Side-chain swaps in a minibinder against a Bacilli NAD(P)H-binding protein

A tyrosine on a loop, just past a largely hydrophobic helix bearing two lysines, was the landmark of this site on the target, an NAD(P)H-binding protein from Bacilli. The binder was a helical miniprotein of 74 residues.

Target sequence: MNITIFGANGGIGQFVTKLAIDKGHNVTAVLRPNSKMIEKMRMDVIYAELNQQDQISKAIENADVIINAIGPSLDMSRKLKGTPIADGLQNIISAMNKQKRKRLIIIGTPTLTSKEDKSHITTILPKVMAKILYPNAYREMKKMENIIYASNIDWTVVRFINPNLKTNGNGYDYVFGDKNGKLSISRFNIANFIVEESMQDKFIKRMPIVFNK

Starting binder: MSEEVRRAARELLEYLEENSPAGARQFRRALRRLARDDDFASLTAATQIDILEAFADNFAQPDGAEAIAAAFAF

The two are predicted to dock like this:
């Protein structure tokens, strides 16, 4: 498949990129202009800031699936900032609409709420922690939520809590926010879930919360 | 907050004051905000206590704020 990955060198994005290439997909990696991939891989690279609409459009022109692996940074500043991550998501969706691309996989946390969510620790702890400790990230996630629900595309939001760098061979499981899950996942298992979803289209317009078995 | 939850908050704050005075100040500030939060108020006392413990654990570690930031970084 032709897969375009925004944030391809990020903490989760680098795992998604490597796994997609290893599975034989044609990857277009979208990187910030002064960034570098750590590893030389067989992929196309496009340099773009999230406000560069022409570069975004070029990056997705042949994509079967678009993956947005860009999330807001978590800082405790209460100083008001813009919402460049949410604005970037809007720009990606706008380019998809112009080119009639439909499939988008987005990463998030339970701060980005699903209509299927029930009130329990898995859905509430991340939301109150972001609201109380990371107000800029909270605002970004709530704006992304509004953008997603206003869109007409085939989106999936892969949500997780406490992503880590451990390699875990036990696999992953998921809930839809209707039940409790577990509070951690490896970045390797997140990447496996995302790449499998890109091939299977199981969770169109759903927001699974993924966790380590 | 119910008296059970307030008692748990006091015990966690006392622990932090002995082990991390800076963490205790941060936890006290977070408690004031949680007390006014409708999502937090909608939970059972047991779940509220679990959340308070998660906040206290965050502030008890020298790098607790950094560890949480890394957990949500993409």
């Amino acid at each position: 498949m032709n897969i375009t990955i925004f944030g391809a060198n990020g903490g989760i994005g680098q795992f998604v990129t490597k796994l997609a290439i290893d599975k034989g997909h044609n990857v277009t990696a979208v990187l910030r202009p002064n960034s570098k991939m750590i590893e030389k891989m067989r992929m196309d690279v496009i340099y773009a800031e999230l406000n560069q609409q022409d570069q975004i459009s070029k990056a997705i022109e042949n994509a079967d699936v678009i993956i947005n692996a860009i999330g807001p940074s978590l800082d405790m500043s209460r100083k008001l900032k813009g919402t460049p991550i949410a604005d970037g998501l809007q720009n990606i969706i706008s380019a998809m609409n112009k080119q009639k691309r439909k499939r988008l996989i987005i990463i998030g946390t339970p701060t980005l709420t699903s209509k299927e969510d029930k009130s329990h620790i898995t859905t509430i702890l991340p939301k109150v922690m972001a609201k109380i400790l990371y107000p800029n990230a909270y605002r970004e996630m709530k704006k992304m939520e509004n953008i997603i629900y206003a869109s007409n595309i085939d989106w999936t939001v892969v949500r997780f809590i406490n992503p880590n760098l451990k390699t875990n061979g036990n696999g992953y499981d998921y809930v839809f926010g209707d039940k409790n899950g577990k509070l951690s996942i490896s970045r390797f298992n997140i990447a496996n879930f995302i790449v499998e979803e890109s091939m299977q289209d199981k969770f169109i317009k759903r927001m699974p919360i993924v966790f380590n078995k | 907050m119910s008296e059970e939850v307030r008692r748990a908050a006091r015990e966690l704050l006392e622990y932090l004051e002995e082990n991390s005075p800076a963490g205790a100040r941060q936890f006290r500030r977070a408690l004031r905000r949680l007390a006014r939060d409708d999502d937090f108020a909608s939970l059972t006392a047991a779940t509220q206590i679990d959340i308070l413990e998660a906040f206290a654990d965050n502030f008890a570690q020298p790098d607790g704020a950094e560890a949480i930031a890394a957990a949500f970084a993409f």

All structures and binding outcomes here were predicted, and none was measured. Each candidate was made from and compared with the incumbent, the best design at that point, and its swaps were carried forward only where stated.

Candidate 1. Re: glutamine in place of Asp37 and leucine in place of Ala69 — the binder was predicted to hold the target more loosely. Asp37, in a loop, had formed a salt bridge with target Lys131, and Ala69, in helix 5, had rested against target Leu74. No reliable binding mode emerged, so lost charge and added bulk both remained possible causes.

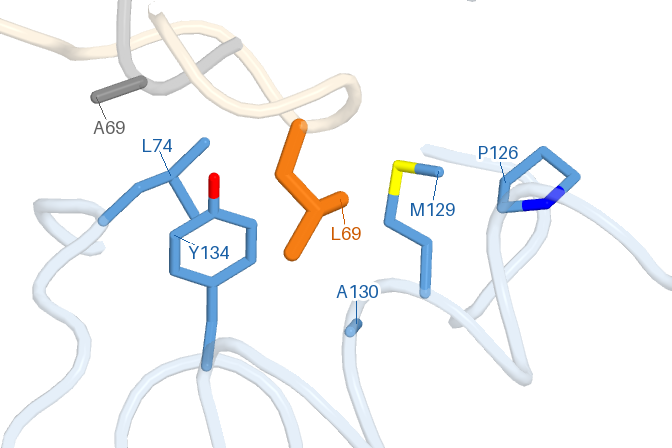
Leucine in place of Ala69, laid onto the earlier pose near target Leu74 and Tyr134, with the old side chain gray, the new one orange and target residues blue. These views use one predicted model apiece and draw its polar contacts as dashes; a bond that most other predictions lack is treated as absent in the text.

Candidate 2. Here is what aspartate in place of Leu34 and alanine in place of Asp39 did: they lowered predicted affinity sharply. Leu34, in helix 2, had grazed target Val128 and Ile132, while Asp39, in helix 3, had paired with target Lys127 and Lys131. The complex could not be modelled confidently, but putting a charge beside hydrophobic residues and removing salt bridges were both plausible costs.

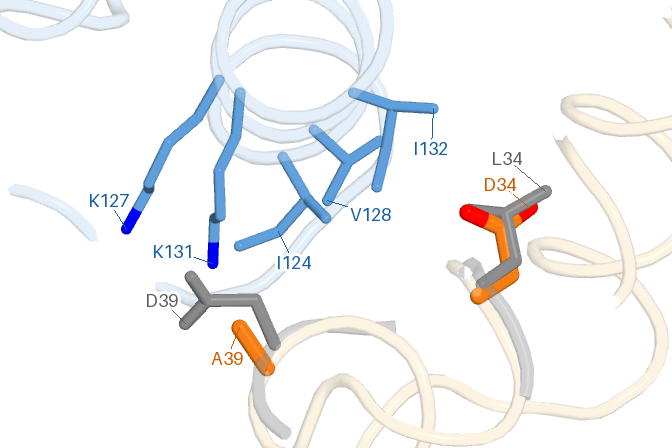
Aspartate in place of Leu34 and alanine in place of Asp39, laid onto the earlier pose beside target Lys127, Val128, Lys131 and Ile132.

Candidate 3. Glutamine in place of Ala70 left the binder about as potent as the incumbent in prediction. This helix 5 position lost its backbone hydrogen bond to target Arg187, and binder Phe74 lost one to target Gly11, while binder Leu34 settled against target Ile132. Apparently these changes were minor or offset one another.

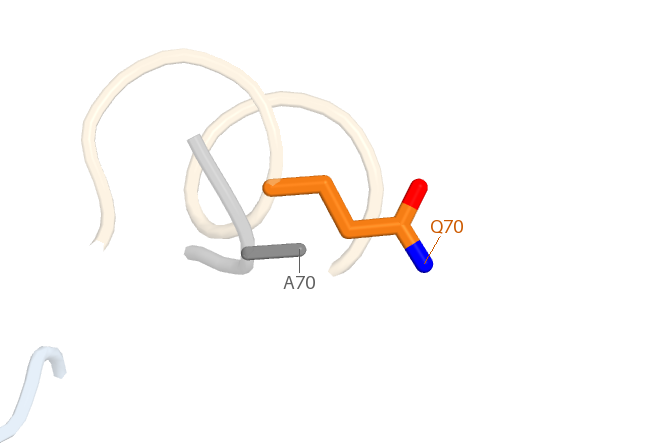
Glutamine in place of Ala70, with no target residue near enough to draw.

Candidate 4. The predicted interface with valine in place of Arg33, tyrosine in place of Asp37, serine in place of Ala71 and glutamate in place of Ala73 was worse than the incumbent's. Arg33 had sat near the like charge of target Arg78, but had also leaned on that residue and on target Ile132. Any relief from repulsion may have been outweighed by losing this packing or Asp37's salt bridge, though no dependable structure was available to tell.

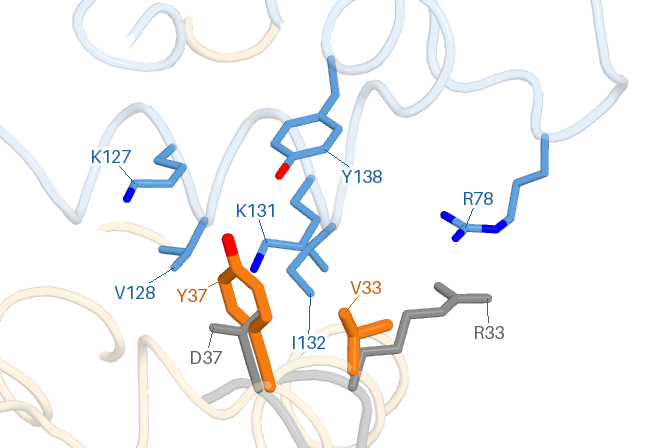
Valine in place of Arg33 and tyrosine in place of Asp37, laid onto the earlier pose near target Arg78, Lys131 and Ile132.

Candidate 5. Arginine in place of Asp39 and leucine in place of Phe74 — predicted call: far worse. The terminal Phe74 had filled a pocket lined by target Ile70, Gly71, Pro72, Ile107, Met141 and Phe160. The new placement was uncertain; leucine may have underfilled the pocket, and arginine may have repelled the target lysines.

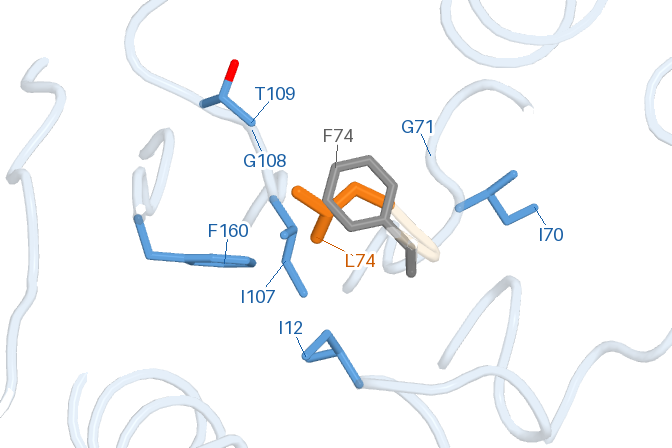
Leucine in place of Phe74, among target Ile70, Ile107 and Phe160.

Candidate 6. Re: valine in place of Ile51 and tyrosine in place of Phe74 — modelled binding was far tighter. Val51, in helix 4, kept the contact with target Leu125. Tyr74 stayed in the pocket and hydrogen-bonded to the backbone of target Ile107, which a phenylalanine side chain cannot do, while its own backbone switched partners from target Gly11 to Ile12. Binder Ala71 and Ala73 gained backbone hydrogen bonds to target Asn162 and Arg187, respectively. Both swaps were carried forward.

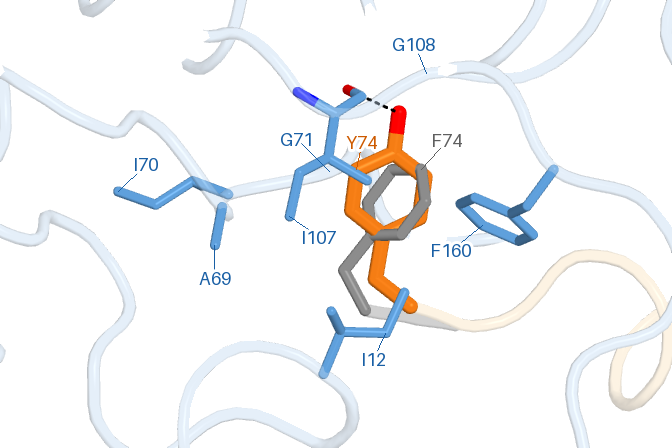
Tyrosine in place of Phe74, among target Ile12, Ile107 and Phe160.

Candidate 7. Here is what glutamate in place of Leu43 and leucine in place of Val51 did: they greatly reduced computed affinity. The loop residue Leu43 had lain against target Ser119, His120 and Ile124, and Val51 against target Leu125. Neither replacement held a stable contact, and the binder docked differently. Either the charge or the altered shape could have disturbed this largely nonpolar patch.

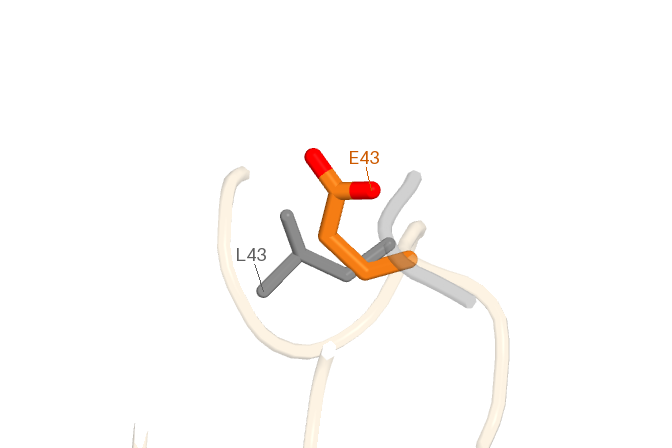
Glutamate in place of Leu43, with the old binder laid onto the new pose and no target residue near enough to draw.

Candidate 8. With valine in place of Asp39 and phenylalanine in place of Ala65, the predicted interface was far worse. Val39 only brushed the target and made no salt bridges. In helix 5, Ala65 had touched target Met76 and made a backbone hydrogen bond to target Tyr134; Phe65 instead lay against target Met129 and Tyr134. The binder shifted, perhaps because the lost polar links had held it in register.

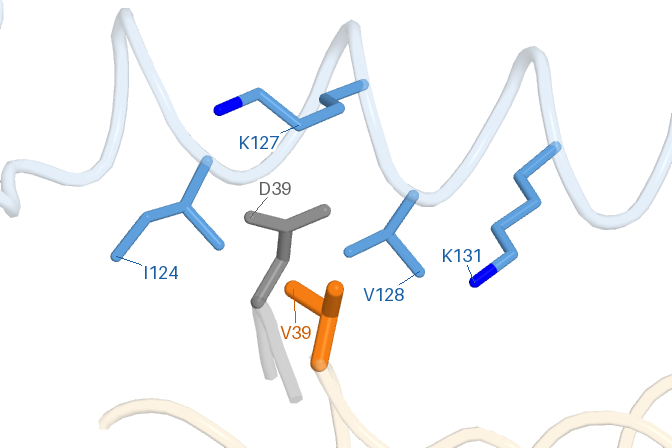
Valine in place of Asp39, near target Lys127, Val128 and Lys131.

Candidate 9. Tryptophan in place of Val51 and glycine in place of Ile68 — predicted call: far worse. Ile68 had contacted target Leu133 and Tyr134. No trustworthy arrangement was found. Tryptophan may have been too large beside target Leu125, and glycine may have loosened helix 5.

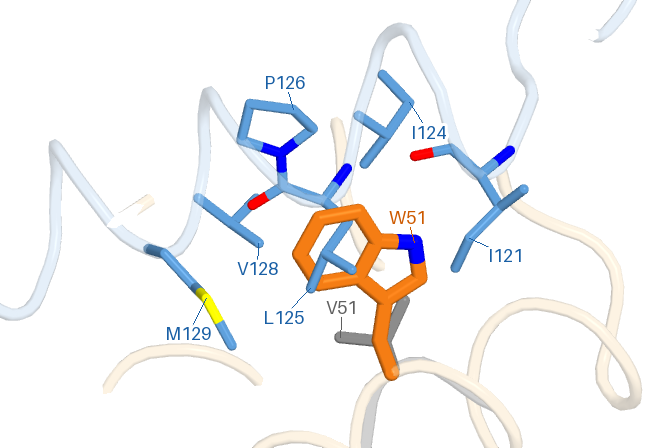
Tryptophan in place of Val51, laid onto the earlier pose near target Ile121, Leu125 and Val128.

Candidate 10. Re: glutamate in place of Asp39, isoleucine in place of Phe55, tryptophan in place of Ala69 and tyrosine in place of Ala73 — predicted binding was much looser. Glu39 bridged to target Lys127 but no longer to Lys131. Phe55, in helix 4, had spanned target Leu125, Val128, Met129, Ile132 and Leu133, whereas isoleucine scarcely reached Met129. Trp69 and Tyr73 found new packing but lost backbone hydrogen bonds as the binder moved. No single swap could be blamed.

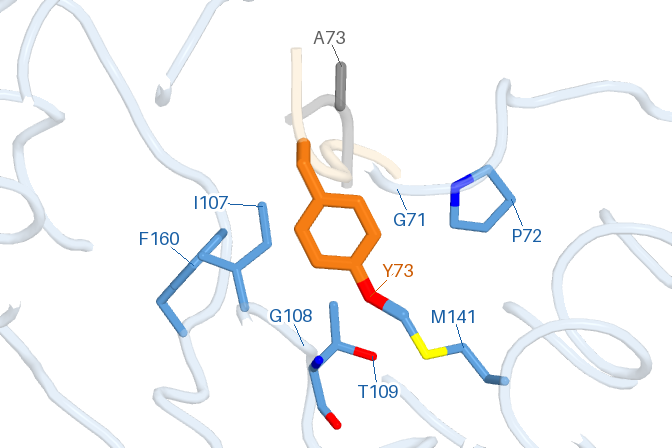
Tyrosine in place of Ala73, near target Gly71, Pro72 and Phe160.

Candidate 11. Here is what phenylalanine in place of Tyr74 did: it lowered predicted affinity. The ring still occupied the pocket, but the hydrogen bonds to target Ile107 and Ile12 disappeared, as did binder Ala73's bond to target Arg187. This lone reversal isolated the hydroxyl's value, which probably came from satisfying a backbone group within the pocket.

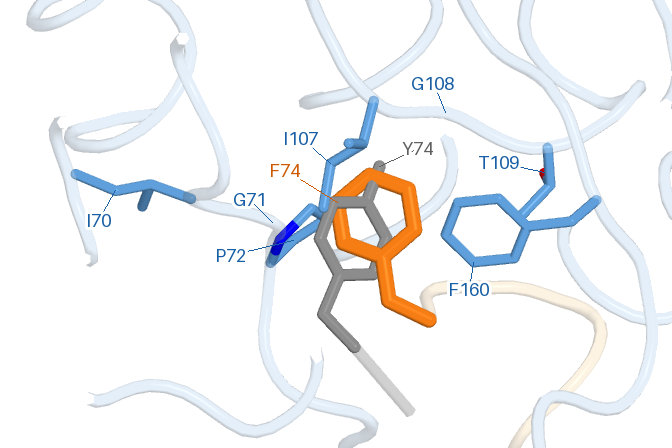
Phenylalanine in place of Tyr74, among target Ile107, Thr109 and Phe160.

Candidate 12. Serine in place of Ile68 rendered the binder more potent in prediction. Serine only skimmed target Met129, Leu133 and Tyr134, while binder Tyr74 gained a contact with target Ala69. The contacts did not clearly explain the gain, though a smaller side chain may have let helix 5 settle. Ser68 was carried forward.

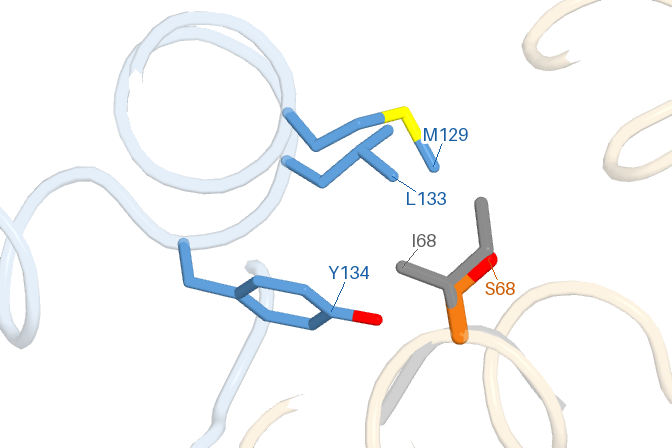
Serine in place of Ile68, beside target Met129, Leu133 and Tyr134.

Candidate 13. The computed interface with valine in place of Ala54 and phenylalanine in place of Ala71 was about equal to the incumbent's. Val54 touched target Leu125 as alanine had. Phe71 kept the backbone hydrogen bond with target Asn162 and also reached target Met129 and Ile161. The extra packing brought no evident net benefit in this pairing.

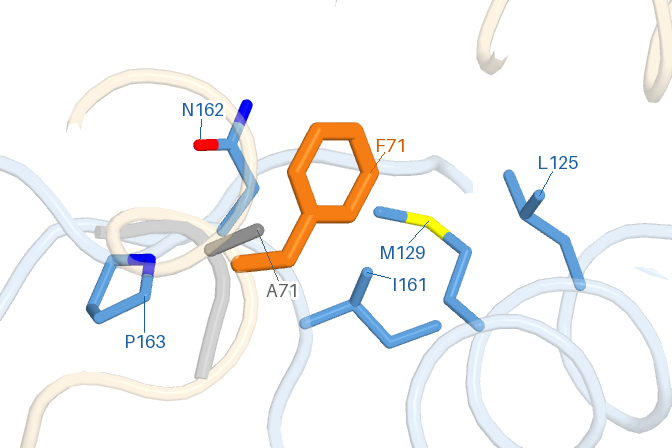
Phenylalanine in place of Ala71, near target Met129, Ile161 and Asn162.

Candidate 14. Glutamate in place of Thr47, isoleucine in place of Asn58, glutamine in place of Ala70 and phenylalanine in place of Ala71 — predicted call: better. Glu47, in helix 4, still met target Ile121, and Ile58 and Gln70 made only glancing contacts. Phe71 again reached target Met129 and Ile161, while binder Ser68 gained a hydrogen bond to target Tyr134. Neither Gln70 nor Phe71 had brought a gain in earlier candidates, so credit stayed with the combination. All four were carried forward.

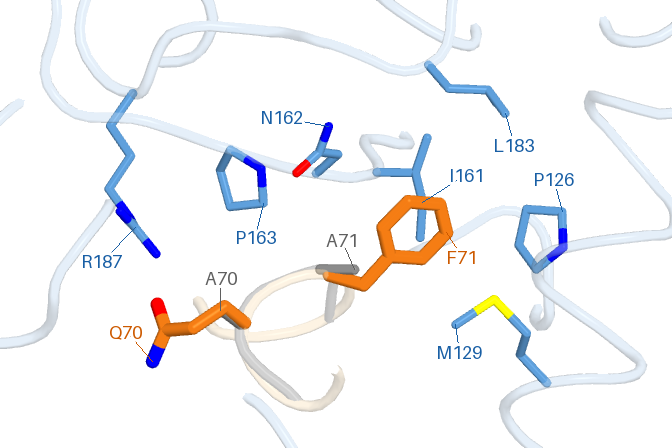
Phenylalanine in place of Ala71 and glutamine in place of Ala70, near target Met129, Ile161, Asn162 and Pro163.

Candidate 15. Re: valine in place of Ala65 and arginine in place of Gln70 — predicted binding was much like the incumbent's. Val65 preserved the contact with target Met76 and the backbone hydrogen bond to target Tyr134. Arg70 stayed at the fringe of target Asn162 and Pro163, which probably explained that position's tolerance.

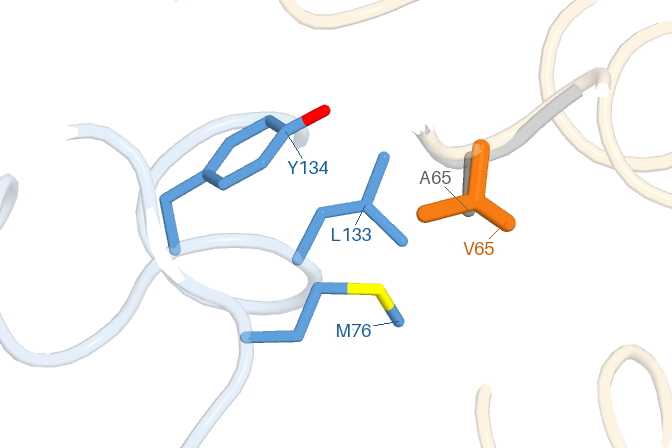
Valine in place of Ala65, beside target Met76, Leu133 and Tyr134.

Candidate 16. Here is what leucine in place of each of Asp39, Ile58 and Phe72, with proline in place of Tyr74, did: it lowered expected affinity. Leu39 touched the target lysines without salt bridges, Leu72 lost target Leu74 and Thr109, and Pro74 made none of tyrosine's hydrogen bonds. New links from binder Asp38 to target Lys131 and from binder Glu47 to target Ser119 may have cushioned the loss.

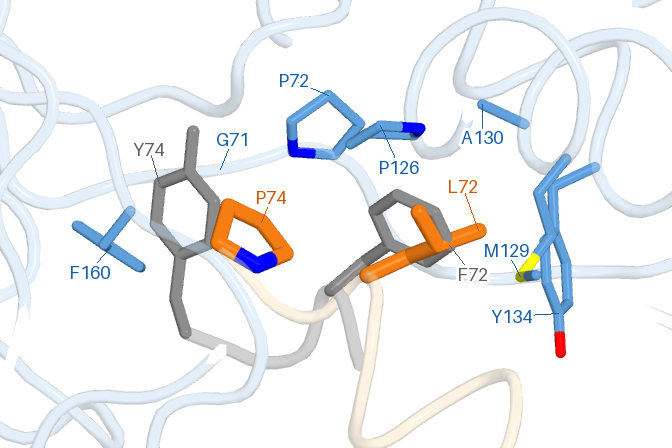
Proline in place of Tyr74 and leucine in place of Phe72, near target Gly71, Pro72, Met129 and Tyr134.

Candidate 17. Threonine in place of Glu47, alanine in place of Phe71, leucine in place of Phe72 and phenylalanine in place of Tyr74 rendered the binder far less potent in prediction. Thr47 kept its contact, but Ala71 lost the bond with target Asn162, Leu72 left target Pro126, Met129, Ala130 and Tyr134, and Phe74 lacked the bond to target Ile107. Weakening neighbouring anchors together probably loosened the binder's whole C-terminal end.

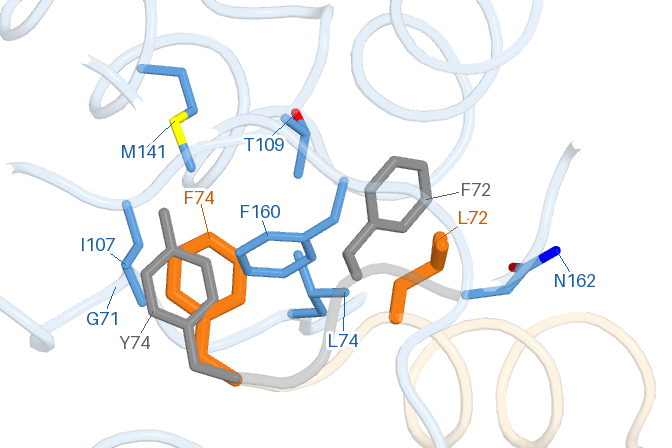
Phenylalanine in place of Tyr74 and leucine in place of Phe72, near target Leu74, Ile107, Phe160 and Asn162.

The best design overall was candidate 14, predicted to bind far better than the start and with a confidently modelled interface. It differed from the start by Glu47, Val51, Ile58, Ser68, Gln70, Phe71 and Tyr74.

Final binder: MSEEVRRAARELLEYLEENSPAGARQFRRALRRLARDDDFASLTAAEQIDVLEAFADIFAQPDGAEASAQFFAY

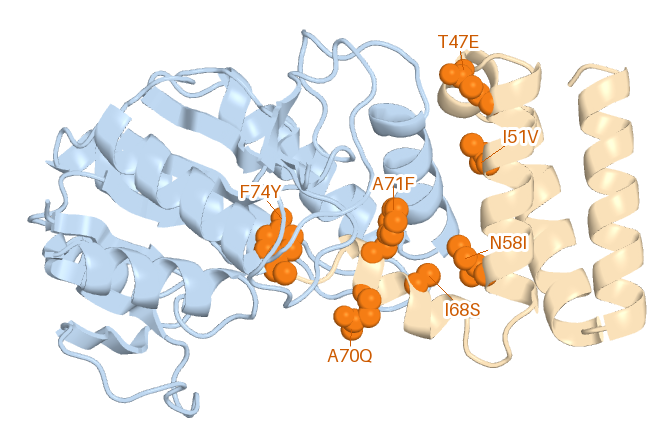
The whole final complex, with the target pale blue, the binder pale orange and the side chains that differ from the start as orange spheres.

The predictions favored an aromatic C-terminal end on the binder. The clearest preference was tyrosine at position 74, with its ring in the pocket and its hydroxyl bonded to the backbone of target Ile107. Phe71 and Phe72 packed around target Met129, though neither was tested alone. Near target Tyr134, serine was preferred to isoleucine at binder position 68, and small residues at 65 and 69 kept their backbone hydrogen bonds. Position 70 tolerated alanine, glutamine or arginine.

Along the target's hydrophobic helix, the favored binders kept Leu34, Leu43, a compact Val51 and a broad Phe55, with Asp37 and Asp39 facing the lysines. The changes to avoid there, inferred only from combined swaps, were charge at 34 or 43, extra bulk at 51, loss of the ring at 55 and replacement of either aspartate.